The target is a YpoC-like domain-containing protein from Paenisporosarcina. The site considered here is a mostly helical surface with an adjoining loop, and the binders are a ranked series of nanobody (VHH) variants. All structures and binding effects described are computed predictions rather than measurements.

Target sequence: MIRFDAKHAHKEHLSGILSQWSTLKEMIQDAFKLKNKGVHEQMLLGIKLYEDLLVQVSESTSFKPDEIQDYEIIPLNGKERYIFIITNSNRYVASSQLNELFDETIKKIARLRIKSN

Starting nanobody: EVQLLESGGGEVQPGGSLRLSCAASGFTGDILFMSWYRQAPGKQREWVSTIILGRYTFYAESVKGRFTISRDNAKNTLYLQMSSLRAEDTAVYYCAAREIDDDDPTEVGFDDFDYWGQGTLVTVKP

Folding the sequences together gives this model.
């Protein structure tokens, strides 16, 4: 189990990641609407940003995909959802799933942060 | 024609190491994921390891920490570095691959392979 680390999960520690994600998710949506061939690379950046979020709030120094189910913070069915996103990263449905995974993880961070007080 | 050709199998002592290779040729598009599977005599084929987009690696619990999957994009070759080998690792090891198909809207599953190799035998001596 890679445990949640409340000391590194305060809003000031997350603001950069969340700001970058907010910008990137809009860029990804626009890229799919315009059928921009660069959307796959933008999706890979979004996936990396999600991995950075997991590491930021956990007792972890680096992300290994095989360990994603070990993160305390991972949402329900997070491993299956993560694998679906990376195997379908050139498809719009994967972008929707990535956004949902982000949102659910942020909500869980907020819940666990309260419990750790 | 797409071909996957495994090599590197052989006999090894318990605790020993081997590196398996899978040379991939004939693909017209990019490879989405490649995997190693193995089948021991009298058993079902079992998943060993997968690498997705040449970088996202996953392992069966039985091989975690002992095996490392990697891919040389320049040579289009998949590797499985096996260490701390045990008798239960004795099997025919198969390479499998899924090609990216930008024109097919169908969602792709983790075990959804287009091509399989012929296998290479690994024997860990008792």
């Amino acid at each position: 189990m890679i445990r949640f680390d409340a000391k590194h999960a305060h809003k000031e520690h997350l603001s950069g990641i969340l700001s970058q994600w907010s910008t990137l998710k809009e860029m990804i949506q626009d890229a799919f609407k315009l059928k921009n061939k660069g959307v796959h690379e933008q999706m890979l950046l979004g996936i990396k940003l999600y991995e950075d979020l997991l590491v930021q709030v956990s007792e972890s120094t680096s992300f290994k995909p095989d360990e994603i189910q070990d993160y305390e913070i991972i949402p329900l069915n997070g491993k299956e959802r993560y694998i679906f996103i990376i195997t379908n990263s050139n498809r719009y449905v994967a972008s929707s799933q990535l956004n949902e995974l982000f949102d659910e993880t942020i909500k869980k961070i907020a819940r666990l942060r309260i419990k750790s007080n | 024609e797409v071909q996957l050709l495994e090599s590197g199998g052989g006999e090894v002592q318990p605790g020993g190491s081997l590196r398996l290779s899978c040379a991939a040729s004939g693909f017209t598009g990019d490879i989405l994921f490649m995997s190693w599977y193995r089948q021991a005599p009298g058993k079902q084929r079992e998943w060993v390891s997968t690498i997705i987009l040449g970088r996202y690696t996953f392992y069966a619990e039985s091989v975690k920490g002992r095996f490392t999957i990697s891919r040389d994009n320049a040579k289009n070759t998949l590797y499985l570095q096996m260490s701390s080998l045990r008798a239960e690792d004795t099997a025919v090891y198969y390479c499998a691959a899924r090609e990216i198909d930008d024109d097919d809207p169908t969602e792709v599953g983790f075990d959804d392979f287009d091509y399989w190799g012929q296998g290479t035998l690994v024997t860990v001596k008792p």

Numbering is sequential along each chain and follows no antibody scheme. In the starting model, the binder's CDR1 rests on target T87, while CDR2 covers P65, D66, Y82, I83, I86 and T87. CDR3 lies against target I83 and F84 and hydrogen-bonds to N88, N90 and R91. Each step mutates the best binder so far, called the reference, and is compared with it.

## Step 1: E107P

Binder E107, in CDR3, lies against target F84. Replacing it with proline is predicted to be helpful, and the variant becomes the reference. P107 keeps the contact, and its nonpolar ring may suit an aromatic neighbour better than a carboxylate does, while also stiffening the loop.

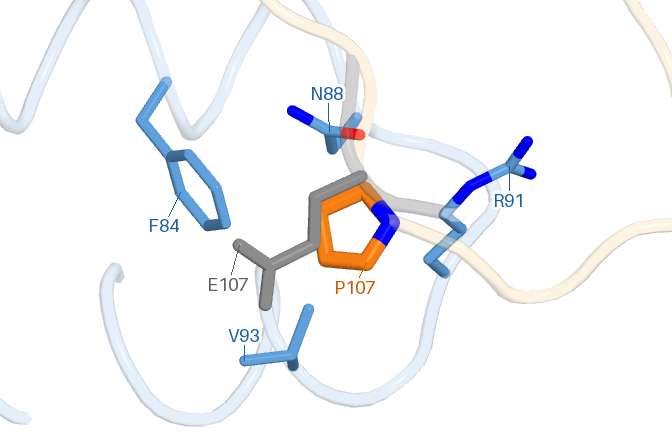
E107P near target F84, N88, R91 and V93, with the old side chain gray, the new one orange and target residues blue. In every panel, a dashed line is a polar contact in that particular model; the text goes by what most predictions agree on, which may be fewer bonds.

## Step 2: Y56N

In CDR2, Y56 covers target I47, P65, Y82 and I86. With asparagine here, the nanobody is predicted to bind far more weakly. No reliable pose emerges, but a short polar amide probably cannot replace a broad ring on this hydrophobic patch.

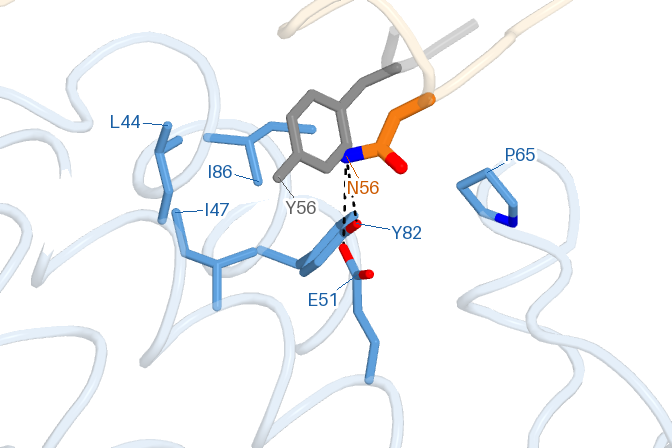
Y56N with target L44, I47, E51, P65, Y82 and I86.

## Step 3: F58H/V108N

Binder F58 contacts target P65, D66, Y82, I83 and I86, while binder V108 touches T87 and forms a backbone hydrogen bond with N88. The double mutant comes out far behind in the prediction and cannot be placed with confidence. Both mutations make a hydrophobic side chain more polar, and this step cannot separate their effects.

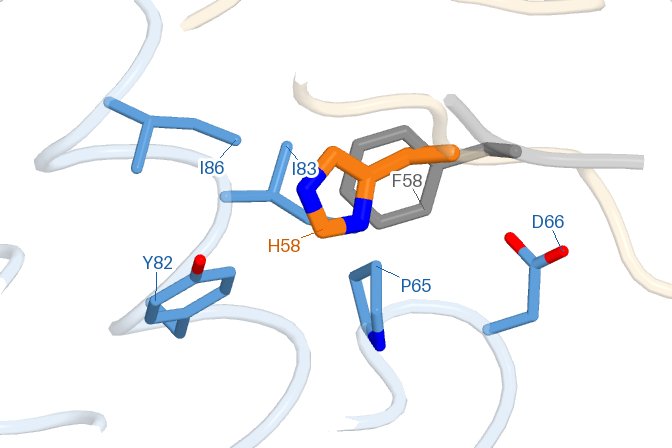
F58H among target P65, D66, Y82, I83 and I86.

## Step 4: P105Y

P105, in CDR3, only grazes target R91. Tyrosine in its place is predicted to be very harmful, leaving no dependable pose. So light a contact does not explain the loss; proline may shape the loop, or tyrosine may be too bulky.

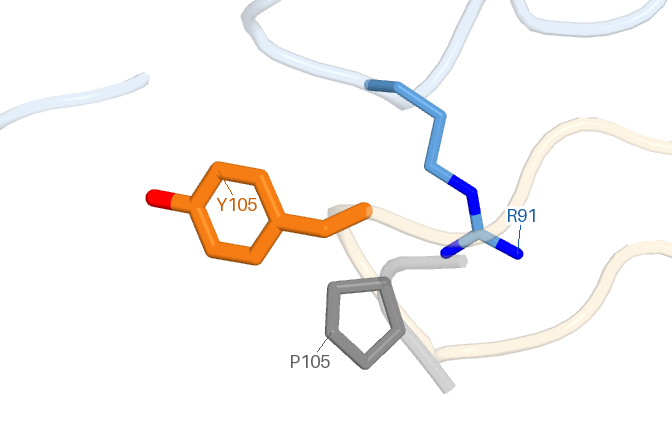
P105Y beside target R91.

## Step 5: F33V

The CDR1 residue F33 rests on target T87. The valine variant is predicted to bind much worse. Its placement is uncertain, though the larger ring may help support the binder's neighbouring loops.

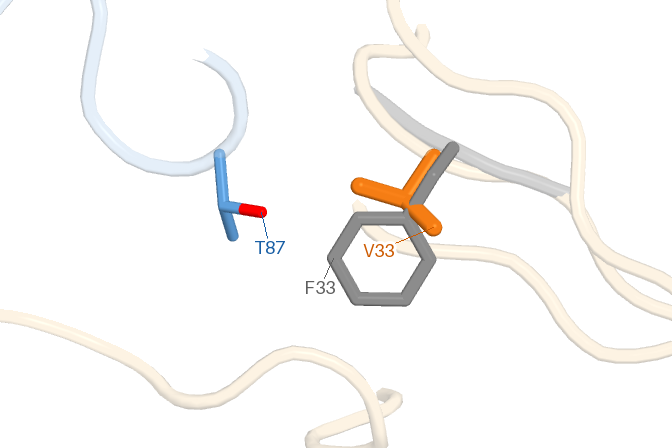
F33V next to target T87.

## Step 6: Y59F/I100S

Binder Y59 makes a backbone hydrogen bond to target D66, and binder I100 brushes N90. Changing them to phenylalanine and serine is predicted to be strongly harmful. No convincing complex results, and the old contacts offer little explanation, since phenylalanine retains the same backbone groups.

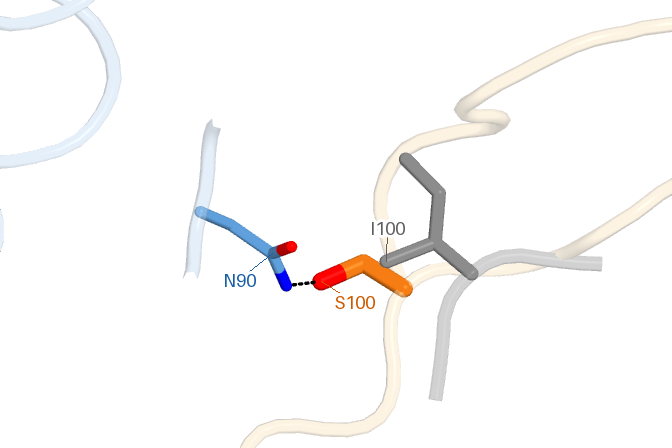
I100S near target N90.

## Step 7: T57I

T57, in CDR2, makes marginal contact with target P65 and D66. Isoleucine comes out ahead in the prediction and joins E107P in the reference. Its contacts are just as marginal, so the benefit may arise within the binder, perhaps by steadying the strand that carries Y56 and F58.

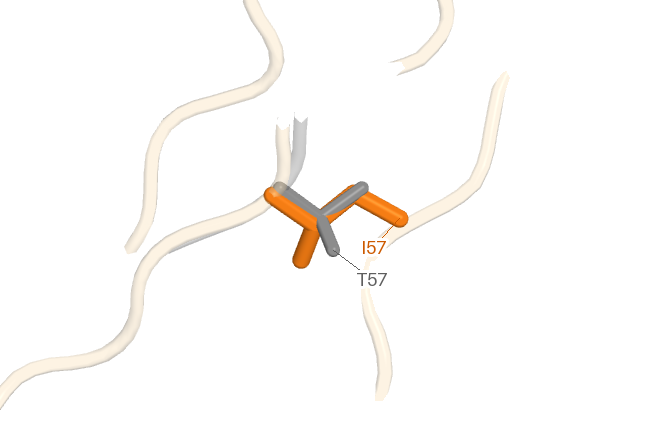
T57I, with no target residue close enough to be drawn.

## Step 8: D102Y/F113P

In CDR3, D102 hydrogen-bonds to target N90, whereas F113 has no persistent target contact. The double mutant is predicted to bind more tightly, and both mutations are carried forward. Y102 only skims target H40 and N90, and P113 still has no lasting partner. Binder F33 loses its contact with T87, and binder K64 comes near the similarly charged target K79. These changes do not explain the gain, which cannot be assigned to either mutation alone.

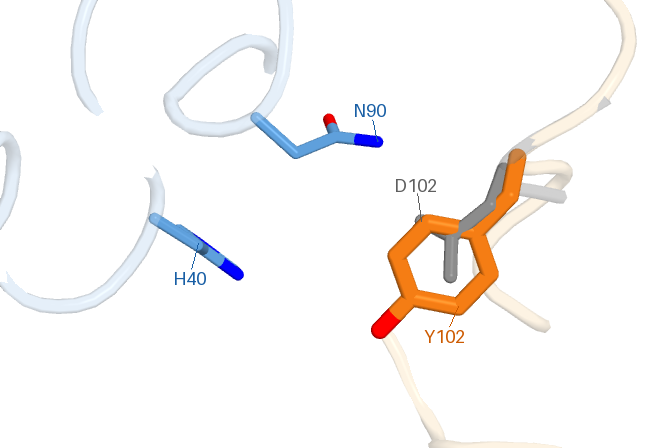
D102Y with target H40 and N90.

## Step 9: F58R

Binder F58 still sits among target P65, D66, Y82, I83 and I86. Arginine here is predicted to bind far worse and yields no trustworthy pose. Burying a charge in this largely nonpolar patch is probably costly, which suggests that F58H also contributes to the loss in step 3.

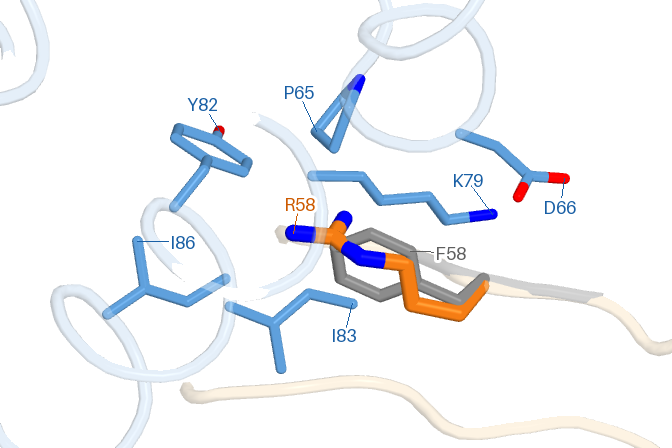
F58R laid onto the earlier design's pose, with target P65, D66, K79, Y82, I83 and I86.

## Step 10: D104W

D104, in CDR3, forms a backbone hydrogen bond with target R91. Mutation to tryptophan is predicted to be harmful. The bond survives, so the cost may come from removing a negative charge near the arginine.

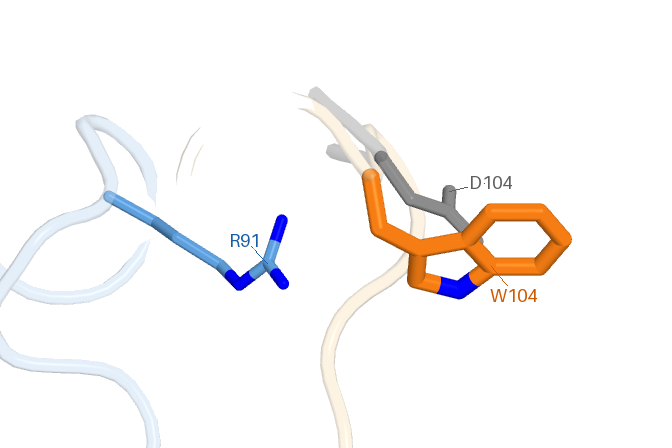
D104W beside target R91.

## Step 11: D104P

The same aspartate, with its backbone bond to target R91, now becomes proline. This variant comes out behind in the prediction. P104 leans on R91 without the bond, and binder Y102 settles against N90. Since tryptophan keeps the bond yet also falls behind, losing the aspartate side chain is the likelier common cause.

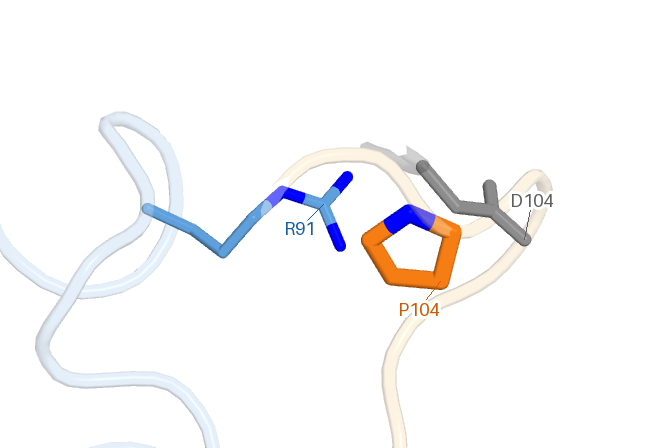
D104P beside target R91.

## Step 12: I100S

Binder I100 lightly touches target H40 and N90. Serine alone is predicted to be harmless, and the reference stays unchanged. S100 has no stable target contact, while binder Y102 rests on N90. The isoleucine appears dispensable, which points to Y59F or the combination in step 6, although the reference has since changed.

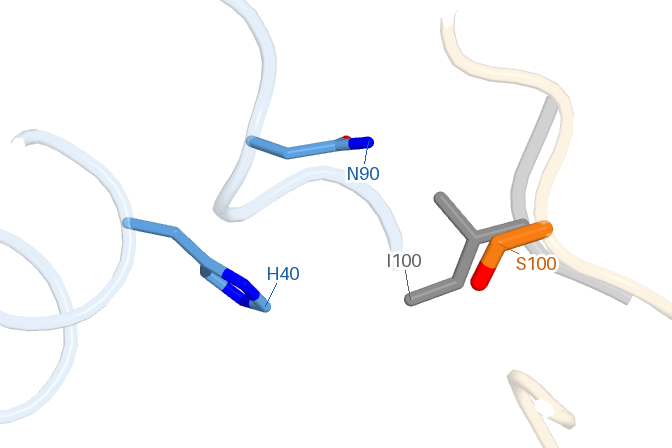
I100S with target H40 and N90.

## Step 13: V108M

Binder V108 is linked to target N88 by a backbone hydrogen bond. The methionine variant is predicted to bind more weakly. The bond persists and binder Y102 gains contact with N90, so the contacts give no clear cause. Compact, branched valine may hold the loop in a better shape.

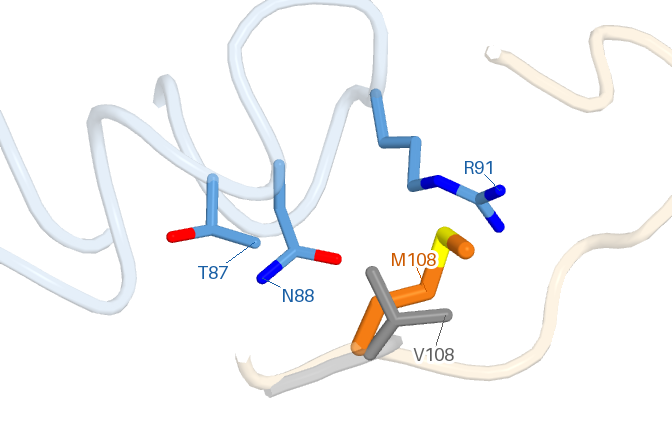
V108M near target T87, N88 and R91.

## Step 14: Y59R

Arginine replaces binder Y59, which has a backbone hydrogen bond to target D66. Predicted binding is about the same, and the mutation is not retained. R59 forms a salt bridge with D66, but binder F58 loses contact with that residue, so the changes may cancel.

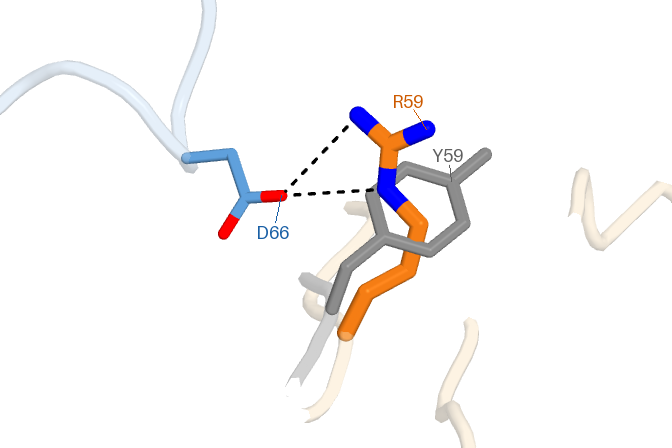
Y59R next to target D66.

## Step 15: T106G

T106, in CDR3, scarcely reaches target R91. Glycine comes out level in the prediction, leaving the reference in place. The faint contact remains, binder D101 loses its backbone bond to R91, and binder Y102 meets N90 more fully. The threonine side chain seems to contribute little.

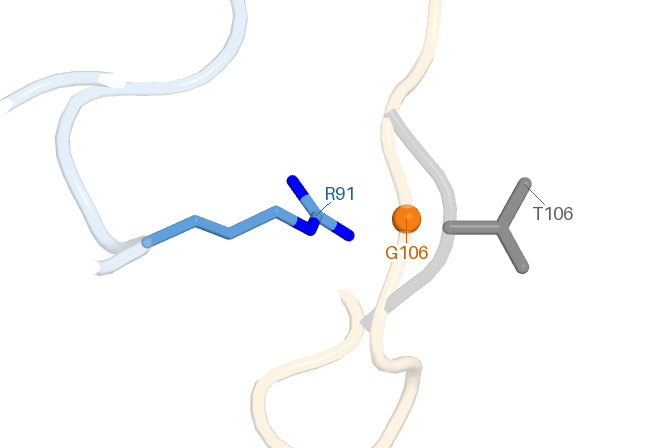
T106G near target R91.

## Step 16: V108N

Binder V108, backbone-bonded to target N88, is changed to asparagine on its own. The variant is predicted to bind worse. N108 makes no lasting contact, and binder T106 takes over the bond to N88. Binder I52 and Y56 gain contacts with T87 and L44 respectively, while P107 leaves target F84 and K64 moves away from target K79. This rearrangement again suggests that valine helps position CDR3.

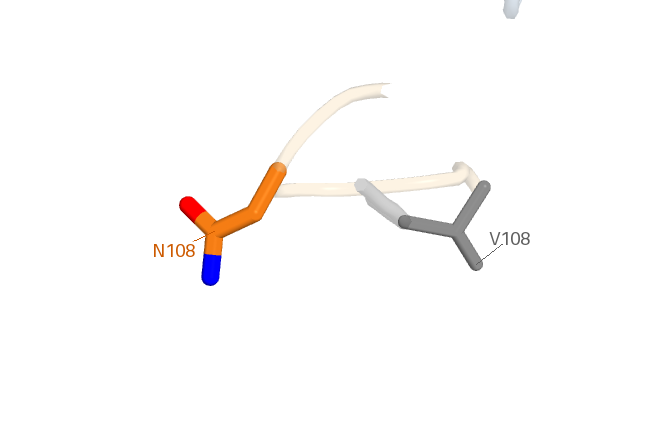
V108N with the old binder laid onto the new pose and no target residue near enough to be drawn.

## Step 17: Y56K/Y59D

Binder Y56 lies across target I47, P65 and I86, and Y59 has its backbone bond to D66. Together, the mutations are predicted to be harmful. K56 forms a salt bridge with target E51 and keeps P65 and I86, but loses I47. D59 keeps the bond while placing a negative charge beside D66. Binder L53 and Y102 gain contacts with I86 and N90 respectively. The lost ring at position 56, the charge repulsion or both may outweigh these additions.

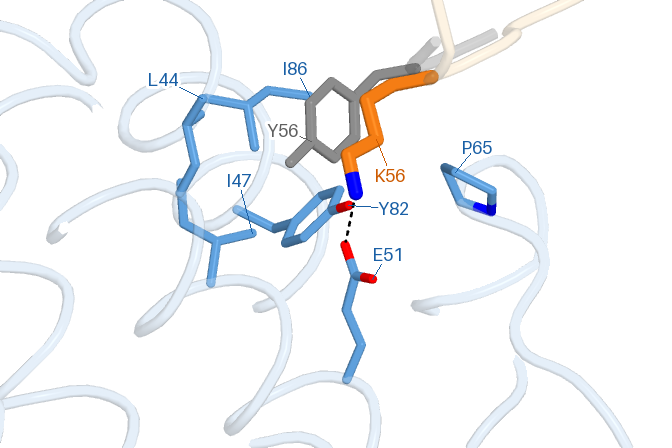
Y56K with target L44, I47, E51, P65, Y82 and I86.

## Step 18: I57T/I100L

Binder I57 just reaches target P65 and D66, as I100 does H40 and N90. With threonine and leucine in their places, the variant comes out behind in the prediction. T57 remains peripheral, L100 sits against H40, and binder D101 gains a backbone bond to N90. Undoing the favourable mutation of step 7 is a plausible cause, though I100L is not tested alone.

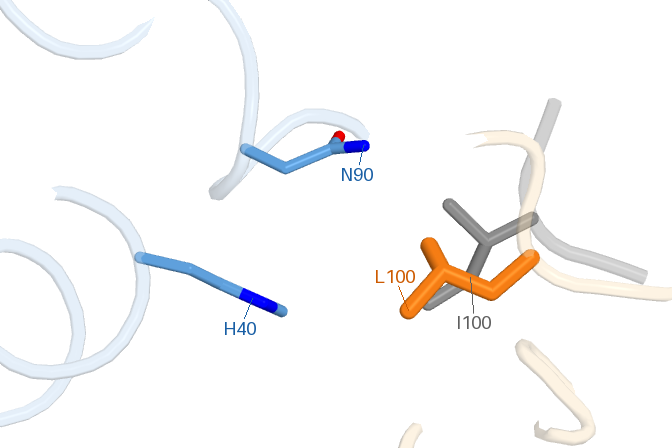
I100L with target H40 and N90.

## The resulting design and the target's preferences

The best design overall carries T57I/D102Y/E107P/F113P. It is predicted to bind far better than the starting nanobody, with moderate confidence in the modelled interface.

Final nanobody: EVQLLESGGGEVQPGGSLRLSCAASGFTGDILFMSWYRQAPGKQREWVSTIILGRYIFYAESVKGRFTISRDNAKNTLYLQMSSLRAEDTAVYYCAAREIDYDDPTPVGFDDPDYWGQGTLVTVKP

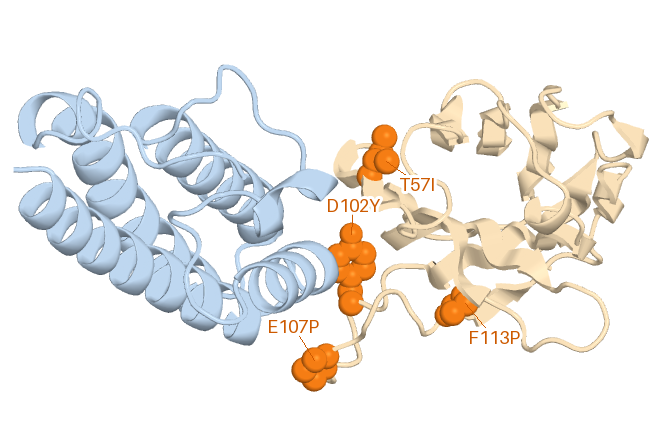
The final complex, with the target pale blue, the binder pale orange and side chains that differ from the start as orange spheres.

The predictions favour aromatic side chains at binder positions 56 and 58, covering the hydrophobic surface formed by target I47, P65, Y82, I83 and I86. Binder L32, I52, P107 and F110 extend this nonpolar contact to T87, I86, F84 and I83 respectively. Around it, framework K64 forms a salt bridge with target D66, and backbone hydrogen bonds join binder Y59 to D66, V108 to N88, and D101 and D104 to R91.

The models also favour residues whose value is not evident from their contacts: phenylalanine at 33, isoleucine at 57, proline at 105, and Y102 with P113 as a pair. Aspartate at 104 and valine at 108 outrank every replacement tried, whereas positions 100 and 106 tolerate smaller residues and position 59 tolerates arginine. The predictions argue against trading the rings at 56 and 58 for polar or charged groups, and against assuming that an added salt bridge or contact makes a better binder.